The target was a PcfJ-like protein from Photobacterium.

Target sequence: MIKDGSLTIPTTTLGYDFDIVINGWEQGFDGYRVYTNGDIEPLEGNLGLSLELLSEFTEGTEWLAQIPVDYIALSSNYSEYQYLILWLAANSSAASQILQQRGILLALICDRYKVDKYQALKVAEMGQRLILSHFNLESSKAALRFLDKLKFSKTMGSAMYMIRIYLNPTDKLYLRFKHYDHVNDFCFFVDRNMPELTGSKLGIALSENKRRPDWPCMGYIFDTLMLGYEINIDNPNKRVSELSSYQALVELHNHWVQERIRLKESRPEDAHIPYDIPFDDCYDHGIYAVCTYGELLQESAEQEHCIMSYHRKIRAKTYSVFTKPYPKRVTIGISINKHSARPYAIDQIRGYKNCTASEETLKKIYQWFDKEVKKYRPL

Starting minibinder sequence: MEEIRRRVIELVREGRTIKEIVEQIAEELGVDEIATLLIVVQVLKELIEESPERELYRRVLGL

Folding the sequences together gives this model.
């Protein structure tokens, strides 16, 4: 219910002994509990929801319309703290300026003072570099530029944890991203797991990839490195780190797959060793088991993907590979966990160069999986 | 309330959006939609902390 710019949320109808009232933007955006006995108690922290959720309802949209639209847009990336950020901006010109310049710094304040908005306000008045030093963080201009590079796609709590690590004055890890224009969650994952790629040509190129690289992208880097070592490439780390793009990584990987096949052709005994497979070929569905290491290598080479890296898991009986050649060839990976109540799961379905299979092909594969695969006991 | 919690779980398992869940529960209780939203969000946050199905509940909140 909106009255004089204030939103009243009638929580008394749910059995509470108070309603919640939030004043309008020009009245300071303050929140209160208004008790049935007439007592009024200020809300000292966040509202407990993202303000964007109010826009699902007409009254919420009407009430939100009084907030400057650019402030809503600037705070939308920090949805967990959006009410408190906007409250700070409504009550402090310094906080408003920070929101316009570096909203992540307000999110840092709100993360520390979740239930103490007046302390948050006091800290927001300090000036940006002093705010950082107040939290025992690096307070240089380079630290502020690092904050400007951040692009988060995960929870804000995870983002705040990484900021505390990377702006720690002891290690100054943020300087490893000195030459980056953008630092996303993948950049942190790479730095924690393969720090030698941070600052490399490939590392920087991956940070600029607008198609989001995810956890499979990291596995692809590992697989390429392992393949390079297996085929005795001189310094595979250097070769990979000097690549100019994700596409160059895919091309190198595919080239090394073909090189591995040429080398294995001089050792045919290993290629003939049959896998122990718990499944039969299913000619009725046009789906065929990959039965030897040679067949696995051939599938990887002809499809230009990295399925050959699963050889050890197939030998360990924790994985199985199938092919469906028609209408467009796809490779099917099935994970096996004999200790699970549901021991089989489709891990991946990949076409040429890891392309996605058609919806029709996916439907047929899941029908085969449900009908034929689930009936077998794992070995 | 335990009845609201039960309804939230049921509606999430039906694949309903946050808007649909709030509208349905608000209609059933005869209560304001924004008041209902506050309670549904609180219930979902509790479920995220307590349930092995936490990713399902996170998705409803857009987390």
């Amino acid at each position: 219910m909106i009255k004089d710019g204030s939103l009243t949320i009638p929580t008394t109808t749910l059995g509470y002994d108070f309603d919640i009232v939030i004043n309008g933007w020009e009245q300071g955006f303050d929140g209160y509990r208004v008790y049935t006995n007439g007592d009024i108690e200020p809300l000292e922290g966040n509202l407990g929801l993202s303000l964007e959720l109010l826009s699902e309802f007409t009254e919420g949209t009407e009430w939100l319309a009084q907030i400057p639209v650019d402030y809503i847009a600037l705070s939308s990336n920090y949805s967990e703290y959006q009410y408190l950020i906007l409250w700070l901006a409504a009550n402090s010109s310094a906080a408003s300026q920070i929101l316009q310049q570096r909203g992540i710094l307000l999110a840092l304040i709100c993360d520390r003072y979740k239930v103490d908005k007046y302390q948050a306000l006091k800290v927001a008045e300090m000036g940006q570099r002093l705010i950082l030093s107040h939290f025992n963080l690096e307070s240089s201009k380079a630290a502020l530029r690092f904050l400007d590079k951040l692009k988060f796609s995960k929870t804000m709590g995870s983002a705040m944890y990484m900021i505390r690590i990377y702006l720690n004055p002891t290690d100054k890890l943020y300087l490893r991203f000195k030459h980056y224009d953008h630092v996303n969650d993948f950049c942190f994952f790479v730095d924690r797991n393969m720090p030698e790629l941070t600052g490399s040509k490939l590392g920087i190129a991956l940070s600029e990839n607008k198609r989001r690289p995810d956890w499979p992208c990291m596995g692809y880097i590992f697989d390429t490195l392992m393949l390079g070592y297996e085929i005795n490439i001189d310094n595979p780390n250097k070769r990979v780190s000097e690549l100019s793009s994700y596409q160059a990584l895919v091309e190198l990987h595919n080239h090394w797959v073909q090189e591995r096949i040429r080398l294995k052709e001089s050792r045919p005994e290993d290629a003939h060793i049959p896998y122990d497979i718990p499944f039969d070929d299913c000619y009725d569905h046009g789906i065929y088991a990959v039965c030897t290491y040679g067949e696995l290598l051939q599938e990887s080479a002809e499809q230009e993907h990295c399925i050959m890296s699963y050889h050890r898991k197939i030998r360990a009986k924790t994985y199985s590979v199938f092919t469906k050649p028609y209408p467009k060839r796809v490779t099917i990976g099935i994970s096996i966990n004999k200790h699970s109540a549901r021991p089989y799961a489709i891990d991946q379905i990949r076409g040429y160069k890891n392309c996605t299979a058609s919806e029709e092909t996916l439907k047929k594969i899941y029908q085969w999986f449900d009908k034929e695969v689930k009936k077998y006991r794992p070995l | 309330m335990e009845e609201i919690r039960r309804r939230v779980i049921e509606l999430v398992r039906e694949g309903r959006t946050i808007k649909e869940i709030v509208e349905q529960i608000a209609e059933e209780l005869g209560v304001d939609e924004i008041a209902t939203l506050l309670i549904v969000v609180q219930v979902l946050k509790e479920l995220i902390e307590e349930s092995p199905e936490r990713e399902l509940y996170r998705r409803v909140l857009g987390l």

Every structure and every effect on binding described here was computed, and none was measured.

The first design, D32L, was strongly disfavored by the calculation. Binder Asp32 sat in the loop leading into helix 3, resting against target Pro10 and close to the like charge of target Glu59. Leucine removed that charge, yet the variant could not be reliably placed on the target. A small polar residue just before a helix often helps to cap it, so a hydrophobic replacement may have cost more than it gained. The starting sequence remained the working design.

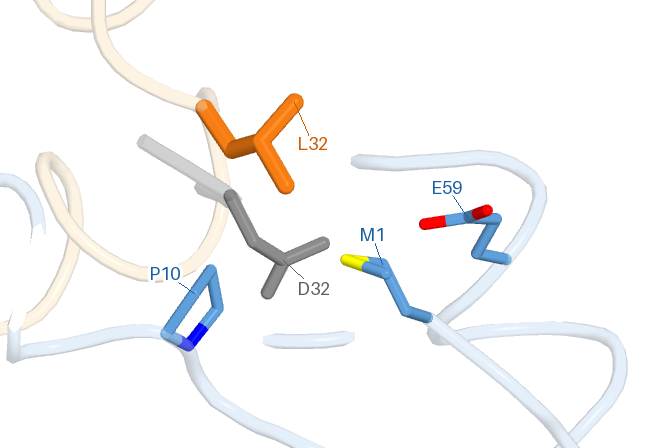
The D32L swap, with the old side chain in gray, the new one in orange, and target Met1, Pro10 and Glu59 in blue. Dashes in these pictures mark polar contacts in a single prediction; some don't hold up in repeat predictions, and the text doesn't count them.

V22L, in binder helix 2, was also heavily disfavored. Valine had lain against the ring of target Phe57, whereas leucine gave no trustworthy model of the complex. Both are hydrophobic, so the likely difficulty was shape: leucine reaches farther, and there may have been no room for it. Val22 stayed.

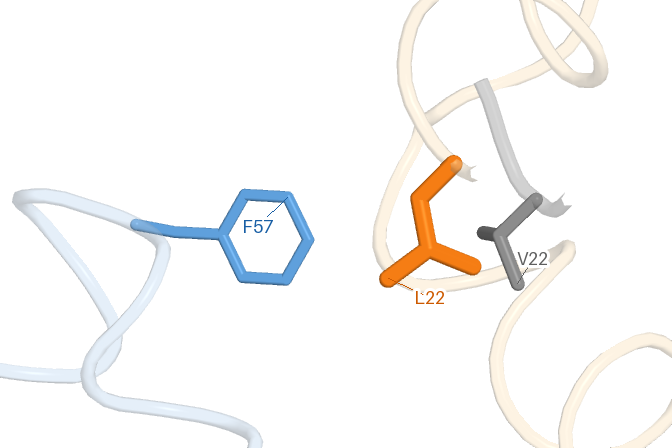
The V22L swap beside target Phe57.

The calculation was essentially indifferent to E23I, one position along the same helix. Glutamate had only grazed target Phe57, and isoleucine settled against it, but binder Lys19 lost its hydrogen bond to the backbone of target Glu56. The hydrophobic gain and the polar loss may have offset each other, and the swap was not kept.

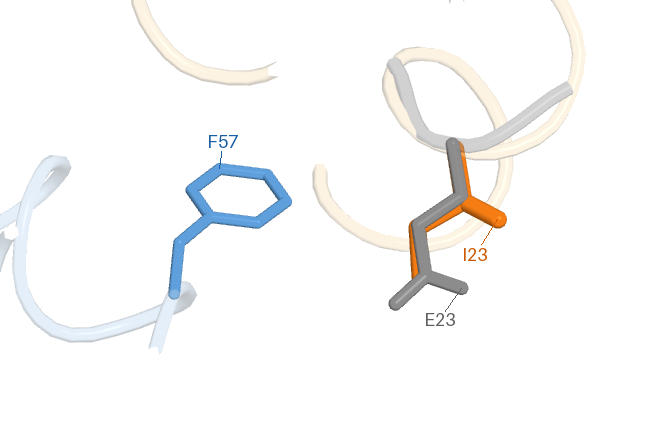
The E23I swap, shown with target Phe57.

L38V, in binder helix 3, was favored by the calculation. Leucine had touched target Ile9 and Leu49, while the shorter valine kept only Ile9. The contacts alone did not explain the gain, although a smaller side chain might have let the helix sit more comfortably against the target strand carrying Ile9. Val38 became part of the working design.

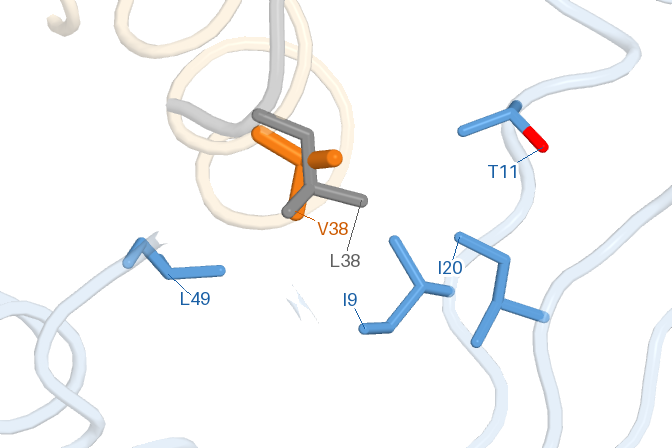
The L38V swap among target Ile9, Thr11, Ile20 and Leu49.

One helical turn farther on, V41L was disfavored by a wide margin. Binder Val41 had rested on Leu49 in a target loop, and with leucine no convincing bound arrangement emerged. As at position 22, a compact hydrophobic residue seemed to fit where a longer one did not, so the working design kept its valine.

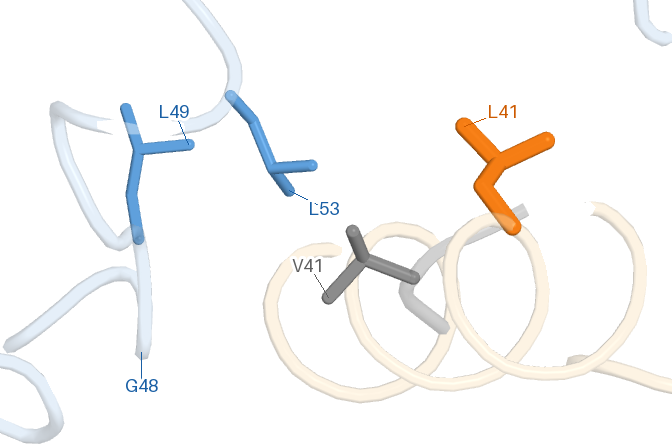
The V41L swap near target Gly48, Leu49 and Leu53.

The next design carried I39N, which the calculation strongly disfavored. From binder helix 3, Ile39 had covered target Leu14 and Tyr16, but the asparagine variant had no dependable placement. An amide needs hydrogen-bond partners to make up for the water it sheds on burial, and it probably found none suitably positioned on this largely nonpolar patch. The swap was dropped.

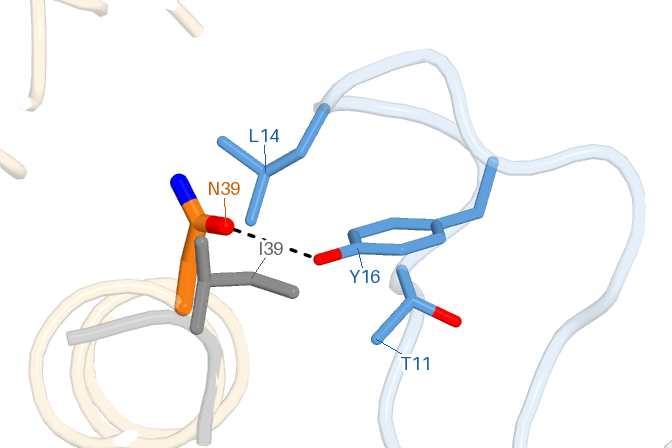
The I39N swap with target Thr11, Leu14 and Tyr16.

A35F, near the start of binder helix 3, was sharply disfavored as well. The methyl group of alanine had fitted against target Pro10, and with phenylalanine the complex could no longer be modelled with confidence. An interface alanine often marks a place where two backbones approach closely, so the large ring may have forced them apart. Ala35 was retained.

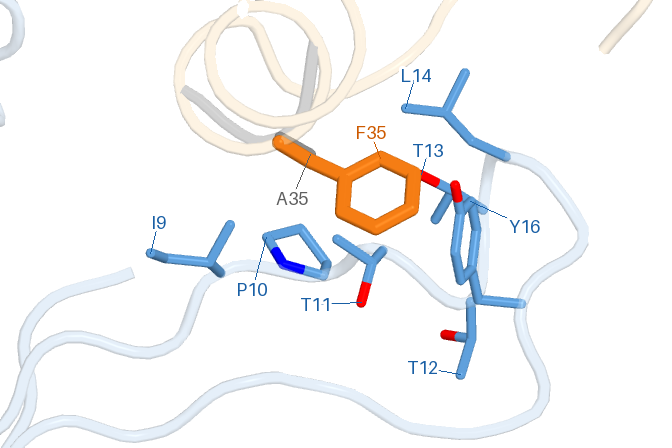
The A35F variant laid onto the earlier design's pose, with target Ile9 through Leu14 and Tyr16.

The calculation disfavored I18V, in binder helix 2. Isoleucine and valine both made only glancing contact with target Leu53, so the interface offered no clear explanation. The missing methyl group may have mattered to the packing of the binder's own helices. The working design kept Ile18.

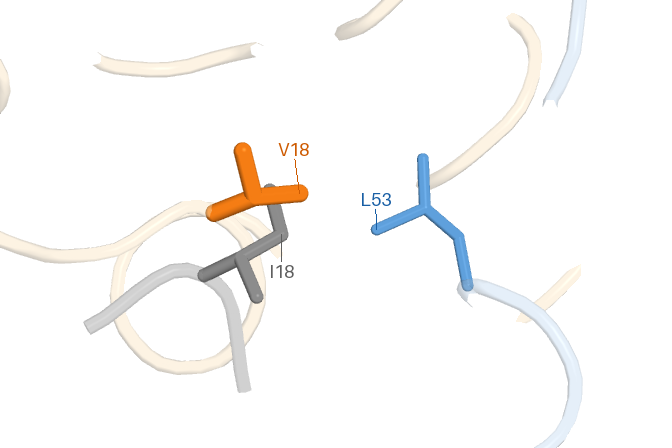
The I18V swap next to target Leu53.

With L37Y, the design was strongly disfavored. Leu37, on binder helix 3, had nestled into a hydrophobic cluster formed by target Leu49, Leu53, Leu54 and Phe57, and the tyrosine variant yielded no credible complex. Tyrosine is longer, flat and tipped with a hydroxyl, so it was plausibly a poor match for this site in both shape and polarity. Leucine stayed.

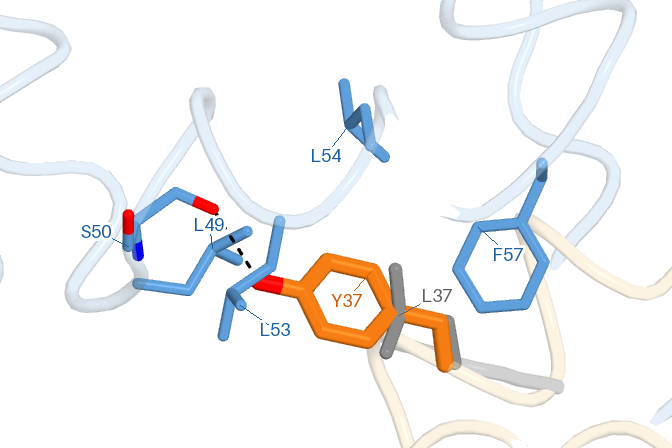
The L37Y swap amid target Leu49, Ser50, Leu53, Leu54 and Phe57.

I34L, early in binder helix 3, was favored by the calculation. Isoleucine had met target Ile9, Leu54 and Glu59. Leucine kept Ile9 and Glu59, gave up Leu54 in this model, and reached target Leu7 and Phe57. Elsewhere, binder Ile18 closed onto target Leu53, and binder Ala35 and Val38 both met target Thr11, while binder Val31 lost touch with target Thr13. Leucine and isoleucine are isomers, so moving the branch farther from the backbone seems to have improved the fit without adding bulk. Leucine's greater preference for helices may also have helped. Leu34 joined Val38 in the working design.

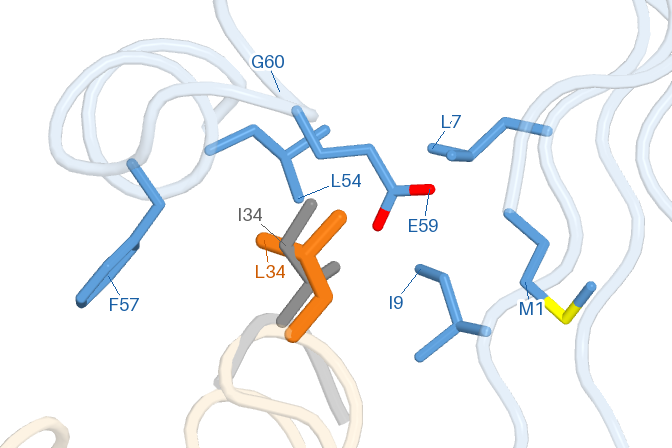
The I34L swap with nearby target residues, including Leu7, Ile9, Leu54, Phe57 and Glu59.

At the neighboring position, E33Y was disfavored. Tyrosine leaned on target Phe57 as glutamate had, and binder Glu23 now touched that ring too. However, binder Ile18 drew away from target Leu53, and binder Lys19 lost its hydrogen bond to the backbone of target Glu56. That bond had also disappeared with E23I, which suggested that extra packing around Phe57 came at the expense of nearby interactions. Glu33 was kept.

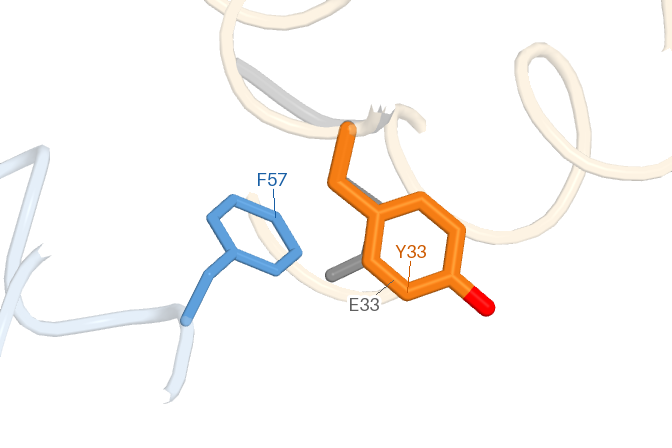
The E33Y swap alongside target Phe57.

The calculation heavily disfavored L34S. Binder Leu34 had bridged target Leu7 and Ile9 on one side and Phe57 and Glu59 on the other, whereas serine left the binder without a well-defined position on the target. Being small and polar, serine could presumably neither fill that space nor shield its hydrophobic walls from water. The working design was unchanged.

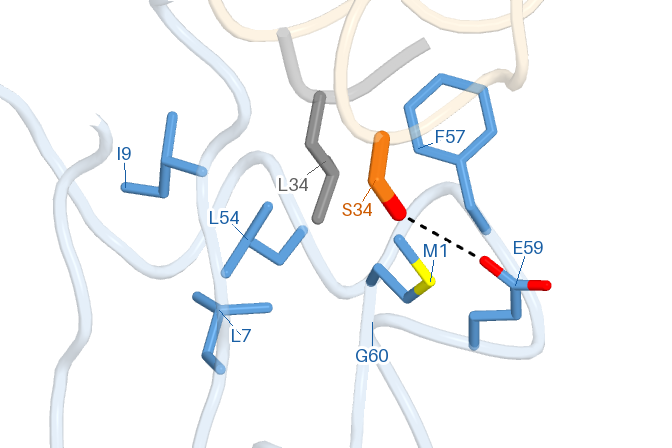
The L34S swap in a view that includes target Leu7, Ile9, Leu54, Phe57 and Glu59.

L34V was likewise disfavored by a large margin. Of leucine's target partners, valine held only Ile9. Several changes that had accompanied I34L were also reversed: binder Ile18 and Val38 lost their respective contacts with target Leu53 and Thr11, and binder Val31 returned to target Thr13. Hydrophobicity alone was apparently not enough here, because the side chain also needed reach. Leu34 remained.

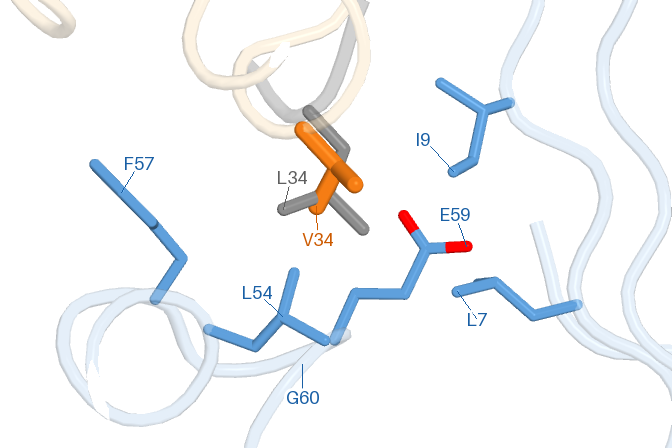
The L34V swap among target Leu7, Ile9, Leu54, Phe57, Glu59 and Gly60.

Back in the loop before binder helix 3, D32N was favored by the calculation. Asparagine preserved the contact with target Pro10 and formed a hydrogen bond to target Glu59, where aspartate had placed one negative charge near another. The two side chains have almost the same shape, but the neutral amide can donate a hydrogen bond to a carboxylate. Together with D32L, this implied that removing the charge helped when the residue stayed small and polar. Asn32 was carried forward with Leu34 and Val38.

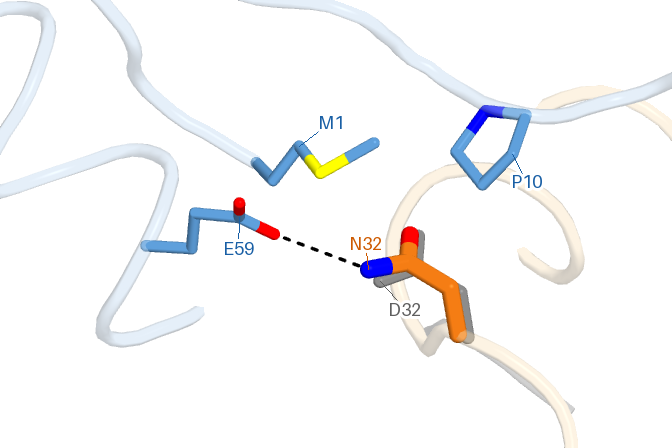
The D32N swap with target Met1, Pro10 and Glu59.

The double swap I39A/Q42D, on successive turns of binder helix 3, was favored. Alanine only brushed target Leu14 and Tyr16, which isoleucine had covered. Aspartate at position 42 formed a hydrogen bond to Tyr16, which glutamine had scarcely reached, and Ile4 of binder helix 1 came into contact with target Leu14. A carboxylate is a good acceptor for a tyrosine hydroxyl, and alanine may have made room without burying a polar group, as asparagine probably had to in I39N. Neither swap was tried alone, so the gain could be credited only to the pair. Both entered the working design.

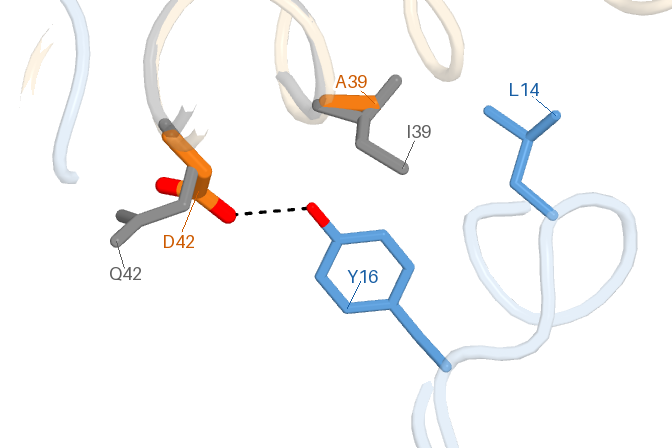
The I39A/Q42D swaps beside target Leu14 and Tyr16.

L34Y was strongly disfavored by the calculation. In the working design, binder Leu34 by now touched target Leu54 as well as Leu7, Ile9, Phe57 and Glu59. Tyrosine kept all of these and added target Gly60, forming a hydrogen bond to its backbone. Nearby, however, binder Asn32 lost its hydrogen bond to target Glu59, binder Leu37 parted from target Leu49, and binder Lys19 shifted its packing from target Phe57 to Glu56. The bulky ring appeared to gain its own contacts by displacing those of its neighbors, and leucine was retained.

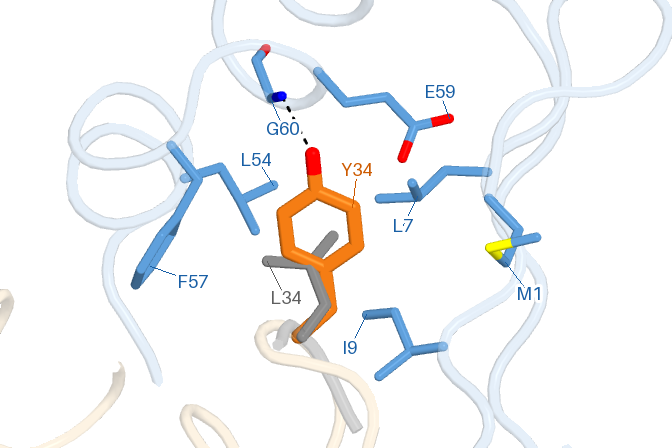
The L34Y swap with surrounding target residues, including Leu7, Ile9, Leu54, Phe57, Glu59 and Gly60.

The best design of the series therefore carried D32N/I34L/L38V/I39A/Q42D. The calculation strongly favored it over the starting sequence, and its interface was predicted with confidence.

Final minibinder sequence: MEEIRRRVIELVREGRTIKEIVEQIAEELGVNELATLVAVVDVLKELIEESPERELYRRVLGL

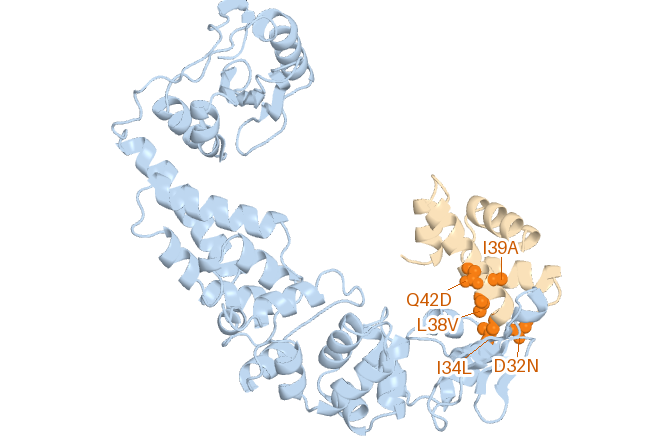
The whole final complex, with the target in pale blue, the binder in pale orange, and the side chains that differ from the start as orange spheres.

For this target, the predictions favored a binder whose helix 3 presented a closely fitted hydrophobic face. Binder Leu34 and Leu37 formed its center, the first spanning from target Leu7 and Ile9 to Leu54, Phe57 and Glu59, and the second sitting among target Leu49, Leu53, Leu54 and Phe57. Leucine was preferred to isoleucine, valine, serine and tyrosine at position 34, and to tyrosine at 37. Around this center the predictions favored compact side chains, with alanine at binder position 35 and valine at 22, 38 and 41, although position 18 did better with isoleucine than with valine.

At the rim, the favored arrangement placed polar groups where they had partners: binder Asn32 with target Glu59, binder Asp42 (accompanied by Ala39) with target Tyr16, and binder Lys19 and Lys45, neither of which was varied, with the backbone of target Glu56 and Gly48. The predictions argued against aromatic bulk at binder positions 33, 34, 35 and 37, against leucine at 22, 32 and 41, and against polar side chains facing nonpolar surface, as with serine at 34 or asparagine at 39. Added contacts alone did not ensure better predicted binding, and the favored side chains were those that appeared to match the available space while preserving the hydrogen bonds around them.